Substitutions in a minibinder against a viral tail completion protein

The target is a viral tail completion protein with the sequence: MITYEEAIDEIFGIFNAAWLAESAAAVGYIPEVRWPGVEEPEKPELSKFWARVSQQTVIEGQSSLRNGDAGQRYTTDGLVFVQIFCPKSDSLGMTNGRKLAIIARNSFRGNATSGQVWFRNARINELPPEENWYRFNVVAEYEYDENG

The starting binder has the sequence: GRREVEREVRREQREYLREGLEFALEDLLEVMRFLDRLPNPRARDPRVRERIRRQIVEEFRREYGGSEEFDEEELEREVDRILRRFQ

Computed backbone of the complex, before any changes:
Amino acid sequence: MITYEEAIDEIFGIFNAAWLAESAAAVGYIPEVRWPGVEEPEKPELSKFWARVSQQTVIEGQSSLRNGDAGQRYTTDGLVFVQIFCPKSDSLGMTNGRKLAIIARNSFRGNATSGQVWFRNARINELPPEENWYRFNVVAEYEYDENG
Amino acid sequence: GRREVEREVRREQREYLREGLEFALEDLLEVMRFLDRLPNPRARDPRVRERIRRQIVEEFRREYGGSEEFDEEELEREVDRILRRFQ
């Protein structure tokens, strides 16, 4: 069992560890990651890959009738998103974008964190391109338990 | 000239704003699909759905230079425009 703050840190941490270890092999550098709650007033460089990470708590609910001295057990279901932006100006934008998306998906797929955040249905959604970007949204469903 | 540069900078900032909001609202669509699959009756509660919508929009506002940079009315117009396009 873990707290909300611990769960978020572990979710972002499992992705970040994989990104730091593997992404440079795909594109020659570690692409910038923009984290939730961090102001980013400047546009990303149009010639570089980058990623945006976010998460949403969807449902919190009591999952036990009794939990002894620890109070009630609560189960939280949520989503984590890694949107990957691939420069159209790069001739390998889609090819390397797919490599980055696989790194992100695999960081969640079939895994659990040390604090017992569990991931399900990790998947890559190719999004319609924008003016400057090919895009992928990597989505994973997560679950953890907390004592209330 | 100077006016042309200022118009171009404003256009680029509005594009950045619109793109960022679209990115955030793509996440909202995924949340709604997830809620539709959950067996939990609370997943159908309009108040849960509205809470998540507000959270996503508020997180976007914080990421794009704080609430002071975005006119509330302008933001709501862009949210409405994007959501209509998703339909």

All structures and binding outcomes described here are computed rather than measured.

The first trial puts p.Ile56Pro into the second helix of the starting binder, our initial reference. Of the two, the better predicted binder is the reference. Ile56 rests against target Gln56, whereas proline finds no lasting partner. Proline also lacks the amide hydrogen that a helix needs, so the loss may reflect a disturbed backbone as well as poorer packing.

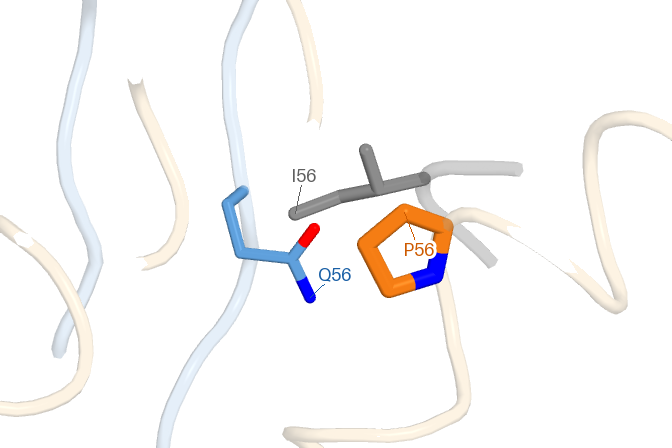
The p.Ile56Pro site beside target Gln56, with the old side chain in gray, the new one in orange and the target in blue. In every panel, a dashed line is a polar contact in that particular model; the text follows the consensus of the predictions, so the two can differ.

In terms of predicted binding, p.Glu12Ala in the first helix is neither a gain nor a loss, and the reference stays. Glu12 only grazes target Lys43 and alanine makes no stable contact, so there is apparently little to lose.

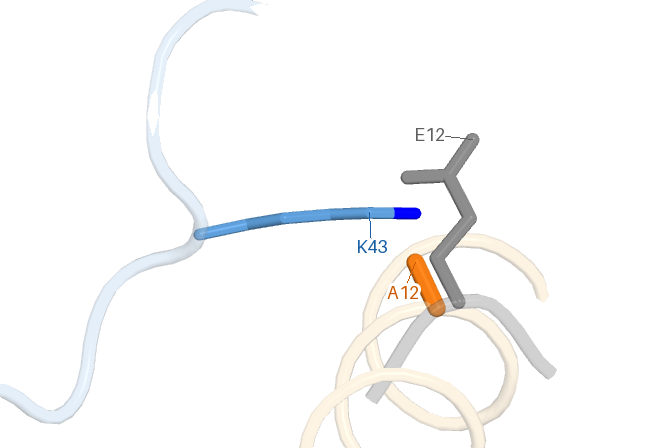
The p.Glu12Ala site with target Lys43.

The prediction for p.Asp27Asn, also in the first helix, is that it strengthens binding. Asp27 forms a salt bridge with target Arg52, hydrogen-bonds to target Ser54, Gln83 and Asn137, and lies against target Phe81. Asparagine keeps only the Phe81 and Asn137 contacts, so the local interactions do not explain the gain. A neutral amide may cost less to bury than a carboxylate, and new salt bridges from binder Arg11 and Glu12 to target Glu131 and Lys43, respectively, may contribute. This variant becomes the reference.

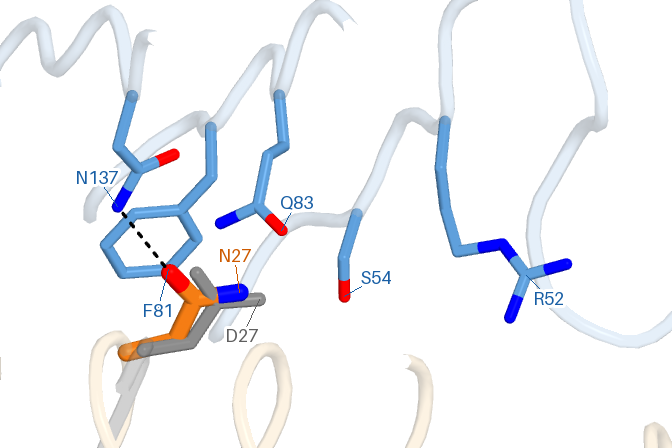
The p.Asp27Asn site with target Arg52, Ser54, Phe81, Gln83 and Asn137.

For p.Phe23Arg, one helical turn away, binding is expected to rise. In the current reference, Phe23 lies against target Arg52, Val53, Ser54, Phe81 and Gln83. Arginine instead meets target Trp50 and Phe85, makes a backbone hydrogen bond to target Gln83 and forms a salt bridge with target Glu130. Its flat, positive guanidinium group plausibly suits aromatic rings beside an acid. The substitution is carried forward with Asn27.

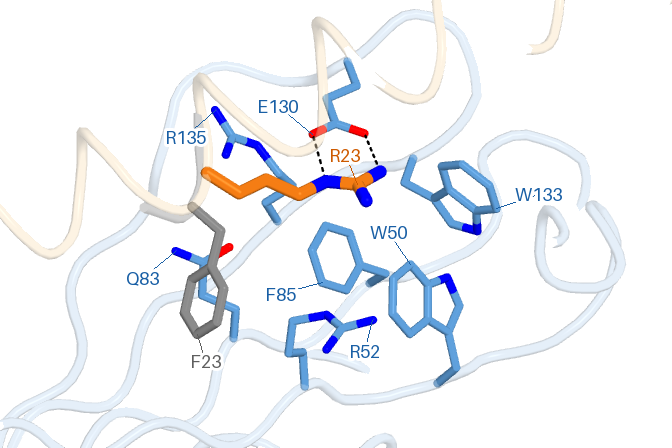
The p.Phe23Arg site with target Trp50, Arg52, Gln83, Phe85 and Glu130.

Were the binder to take on p.Tyr16Trp in its first helix, the predicted result would be no real change in binding. Tyr16 touches target Lys43 and Pro44. Tryptophan keeps both, reaches target Trp50 and Trp133, and hydrogen-bonds to the backbone of target Pro41. The broader contact brings no evident benefit, and tyrosine stays.

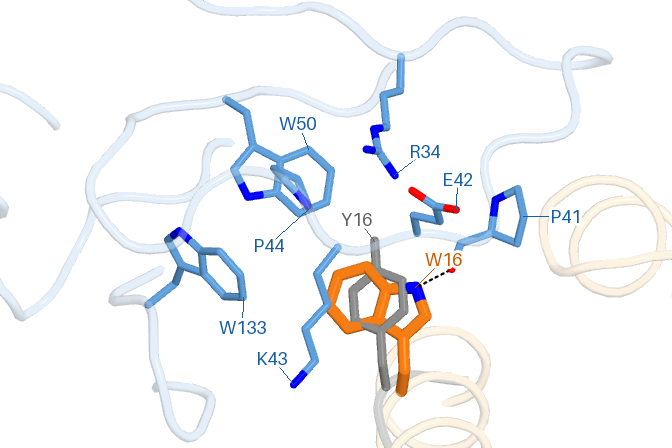
The p.Tyr16Trp site with target Pro41, Lys43, Pro44, Trp50 and Trp133.

Between the reference and the second-helix variant p.Val48Thr, neither is predicted to bind better. Val48 only brushes target Val58 and Ile59, and the similarly shaped threonine brushes just Val58. This peripheral site seems to tolerate a hydroxyl group, but the substitution is not kept.

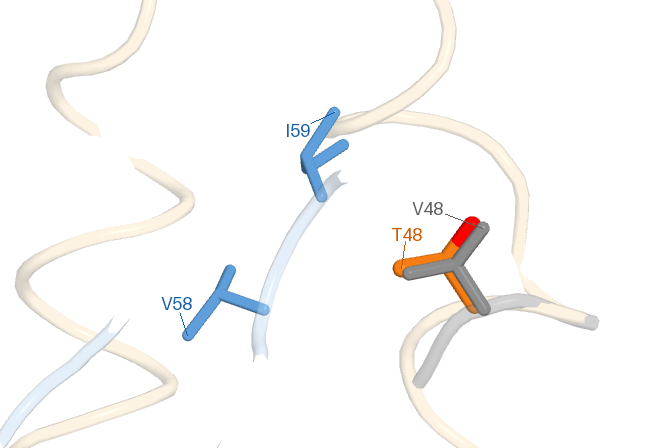
The p.Val48Thr site with target Val58 and Ile59.

In modelled binding, the loop substitution p.Ser67Tyr is an improvement over the reference. Ser67 has no regular partner, whereas tyrosine hydrogen-bonds to the backbone of target Glu40 and Pro41. Binder Tyr16 gains hydrogen bonds to the same residues, although binder Leu35 and Ile52 lose some packing. The longer side chain may help the binder settle against this target loop. Tyr67 joins the reference.

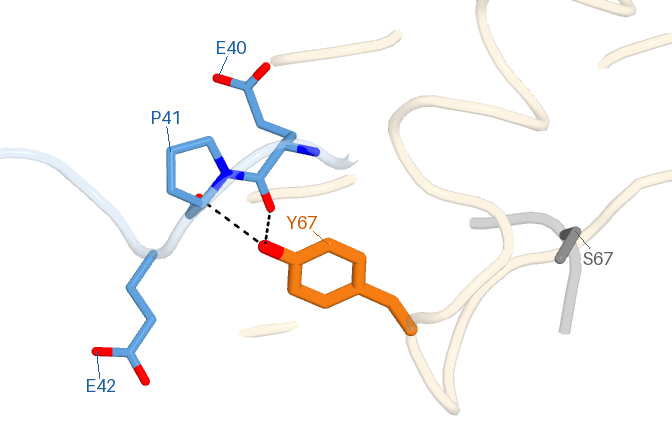
The p.Ser67Tyr site with target Glu40, Pro41 and Glu42, the old binder overlaid on the new pose.

The expectation for p.Glu30Thr in the first helix is that it leaves binding about unchanged. Glu30 pairs with target Arg123, hydrogen-bonds to target Asn125 and contacts target Phe81 and Val139. The shorter threonine retains only Phe81. The polar bonds may do little more than repay the cost of shedding water. The reference keeps Glu30.

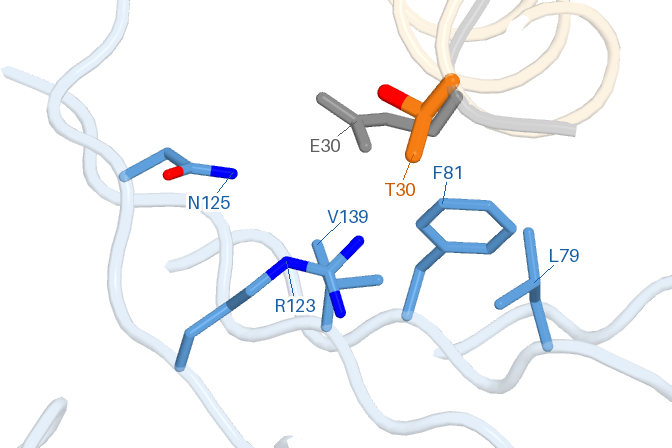
The p.Glu30Thr site with target Phe81, Arg123, Asn125 and Val139.

With p.Arg37Tyr, at the end of that helix, binding is predicted to hold. Arg37 forms a salt bridge with target Glu141 but also sits near the positive target Arg123, while tyrosine engages neither. Losing an attraction and a repulsion together may roughly cancel out. Arg37 stays.

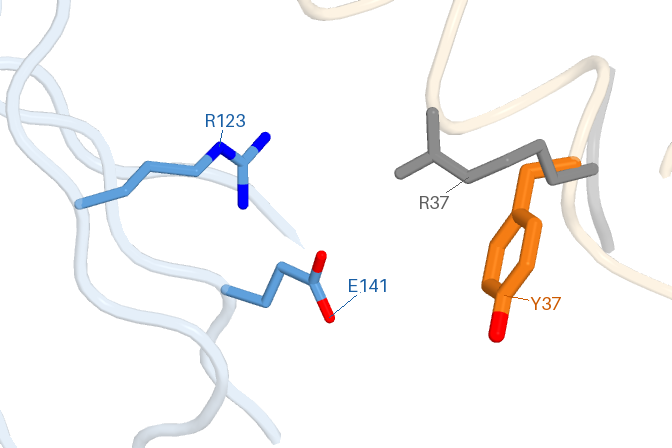
The p.Arg37Tyr site with target Arg123 and Glu141.

If the binder adopted p.Asn27Gly, the computed result would be a loss of binding. In the current reference, Asn27 hydrogen-bonds to target Ser54, Gln83 and Asn137 and rests on target Phe81. Glycine leaves only a faint contact with Phe81, and its flexibility may also loosen the helix. The substitution is discarded.

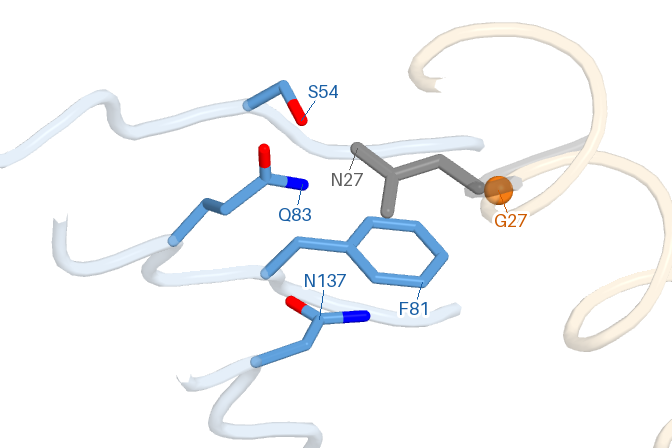
The p.Asn27Gly site with target Ser54, Phe81, Gln83 and Asn137.

Of the reference and the p.Asn27Gln variant, the better predicted binder is the reference. Glutamine keeps the contacts with target Ser54 and Phe81 but loses the hydrogen bonds to target Gln83 and Asn137. Its extra methylene probably carries the amide out of position, suggesting that length matters here as well as neutrality.

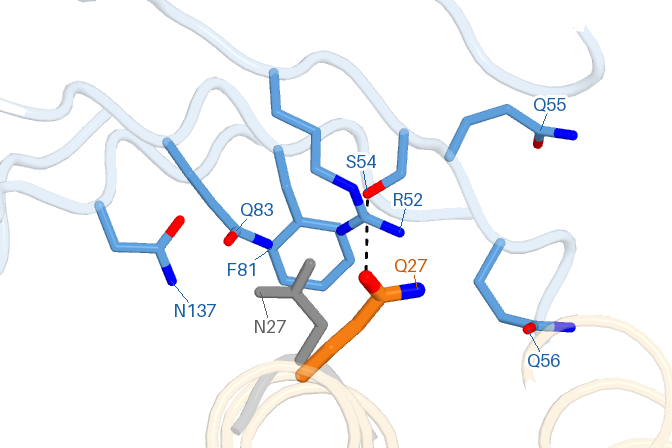
The p.Asn27Gln site with target Ser54, Phe81, Gln83 and Asn137.

For predicted binding, p.Val31Lys in the first helix is a large step backward. Val31 nestles against target Gln56, Leu79 and Phe81. Lysine keeps these neighbours and even adds a hydrogen bond to Gln56, but that probably cannot pay for crowding a long, charged side chain into a mostly nonpolar patch. Valine stays.

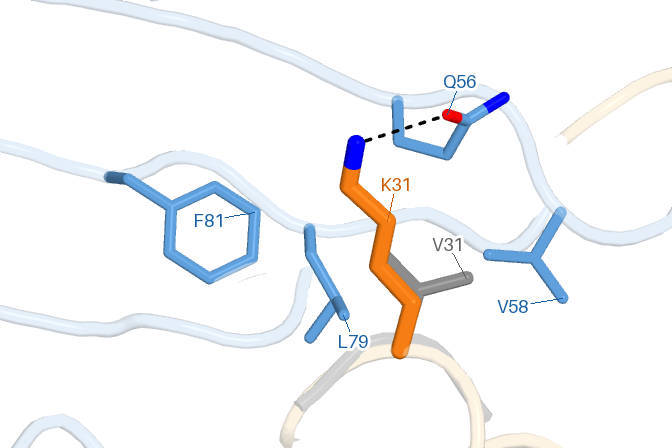
The p.Val31Lys site with target Gln56, Val58, Leu79 and Phe81.

The prediction for p.Arg23Lys is that it weakens binding. Arg23 contacts target Trp50, Gln83 and Phe85 and pairs with target Glu130. Lysine still touches Gln83, but loses the rings and the salt bridge and lies against the like-charged target Arg52. Arginine's reach and shape therefore seem to matter beyond its charge, and it is retained.

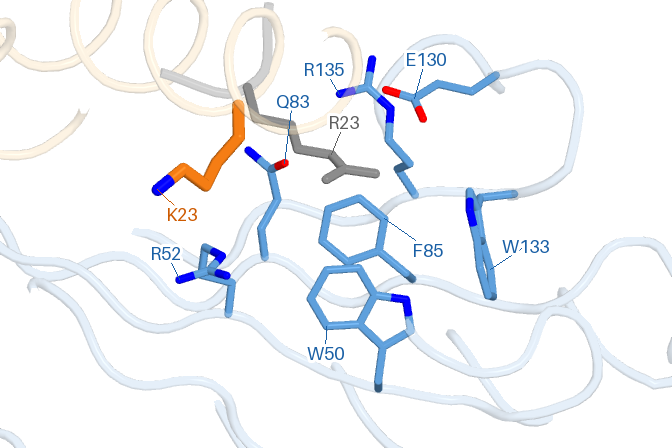
The p.Arg23Lys site with target Trp50, Arg52, Gln83, Phe85 and Glu130.

For p.Tyr16Trp, now tried alongside Tyr67, binding is expected to hold. Tryptophan gives up tyrosine's hydrogen bonds to target Arg34 and Glu40, keeps the one to the backbone of target Pro41, and adds packing against target Pro44 and Trp50. The exchange appears even, and the reference is unchanged.

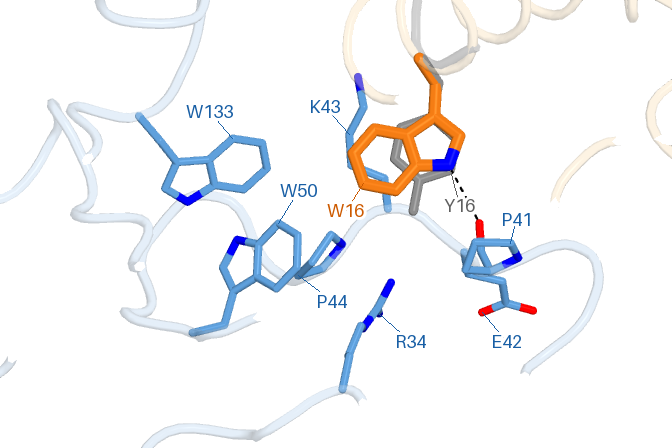
The p.Tyr16Trp site with target Arg34, Pro41, Pro44 and Trp50.

Were the loop between the first two helices to carry p.Arg42Asn, the predicted result would be weaker binding. Arg42 skims target Ile59, Glu60, Gly61 and Gln62, and asparagine skims only Ile59. Such light contacts do not readily explain the loss. Binder Tyr16 also lets go of target Glu40, as in several other weaker variants, but Trp16 lacks that contact without penalty. Arg42 stays.

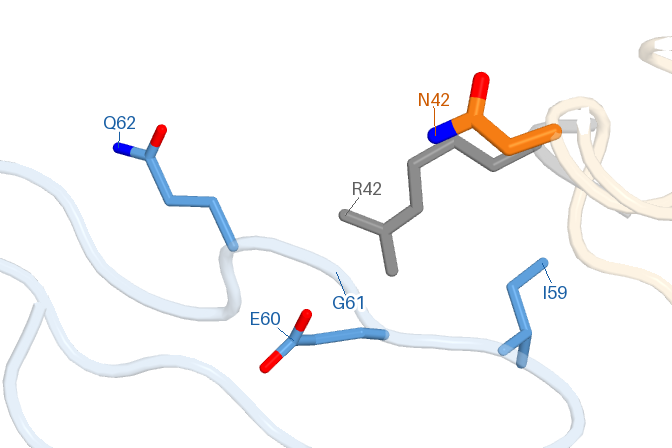
The p.Arg42Asn site with target Ile59, Glu60, Gly61 and Gln62.

Between the reference and the p.Tyr67His variant, the predictions favor neither. Histidine only grazes target Glu40 and lacks tyrosine's hydrogen bonds to the target backbone at Glu40 and Pro41. Those bonds are thus unlikely to be the whole reason for tyrosine's advantage over serine, and a ring of either kind may suffice. Tyr67 remains.

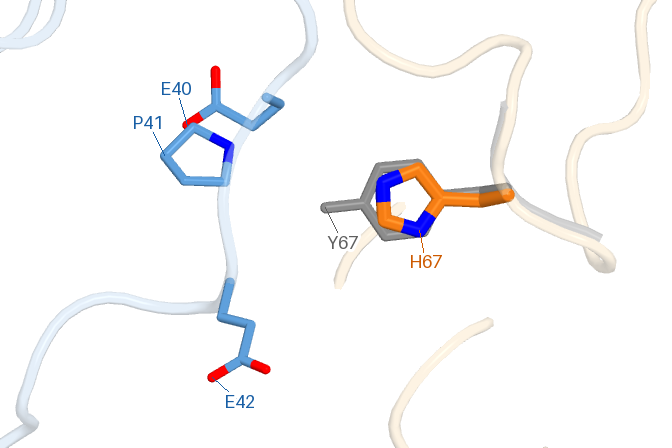
The p.Tyr67His site with target Glu40, Pro41 and Glu42.

In computed binding, p.Leu38Tyr, in the loop after the first helix, is a step backward. Leu38 lightly touches target Val58 and Ile59, whereas tyrosine lies against target Ile59 and Asp77 and hydrogen-bonds to the latter. These added contacts do not explain the loss, though changes as far away as binder Tyr16 suggest that the bulkier ring shifts the fit. Leucine is kept.

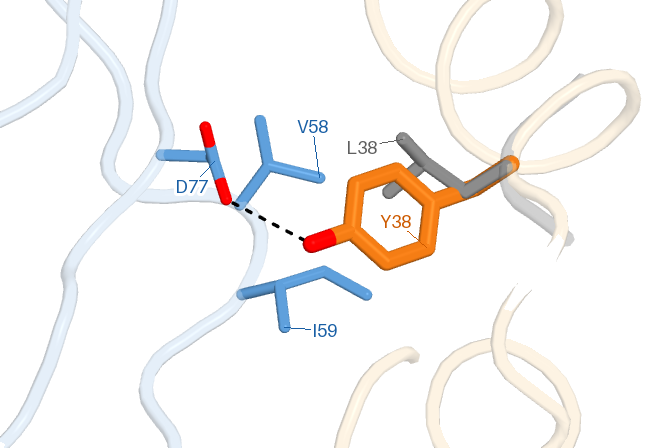
The p.Leu38Tyr site with target Val58, Ile59 and Asp77.

The best design overall carries p.Phe23Arg + p.Asp27Asn + p.Ser67Tyr. It is predicted to bind far better than the starting binder, and its interface is modelled with confidence.

Its sequence is: GRREVEREVRREQREYLREGLERALENLLEVMRFLDRLPNPRARDPRVRERIRRQIVEEFRREYGGYEEFDEEELEREVDRILRRFQ

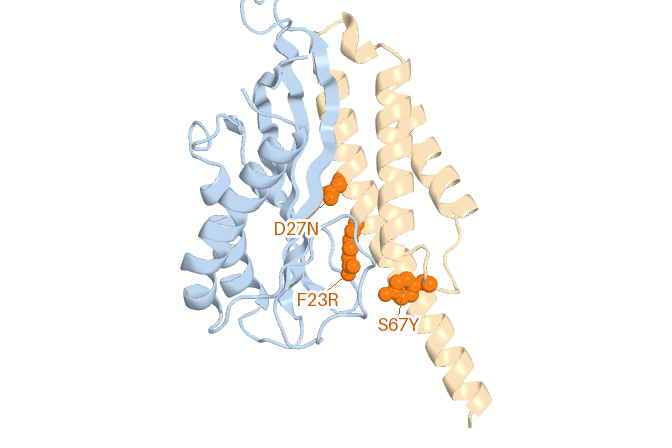
The final complex, with the target in pale blue, the binder in pale orange and the side chains of binder Arg23, Asn27 and Tyr67 as orange spheres.

Against this target, the predictions favor a helix laid across the target's strands, with binder positions 23, 27 and 31 at its centre. Position 23 does best with arginine, which reaches target Trp50, Phe85 and Glu130. Position 27 does best with the short, neutral amide of asparagine, facing target Ser54, Gln83 and Asn137. Position 31 favors compact, nonpolar valine against target Leu79 and Phe81, a patch extended by the untested binder Phe34. Beside the target loop around Glu40 and Pro41, aromatic side chains serve well: tyrosine or tryptophan at binder position 16, and tyrosine or histidine at 67.

Binder positions 12, 30, 37 and 48 each tolerate the one substitution tried. The predictions count against lysine at 31 above all, and also against lysine at 23, glycine or glutamine at 27, tyrosine at 38, asparagine at 42 and proline at 56 within the second helix.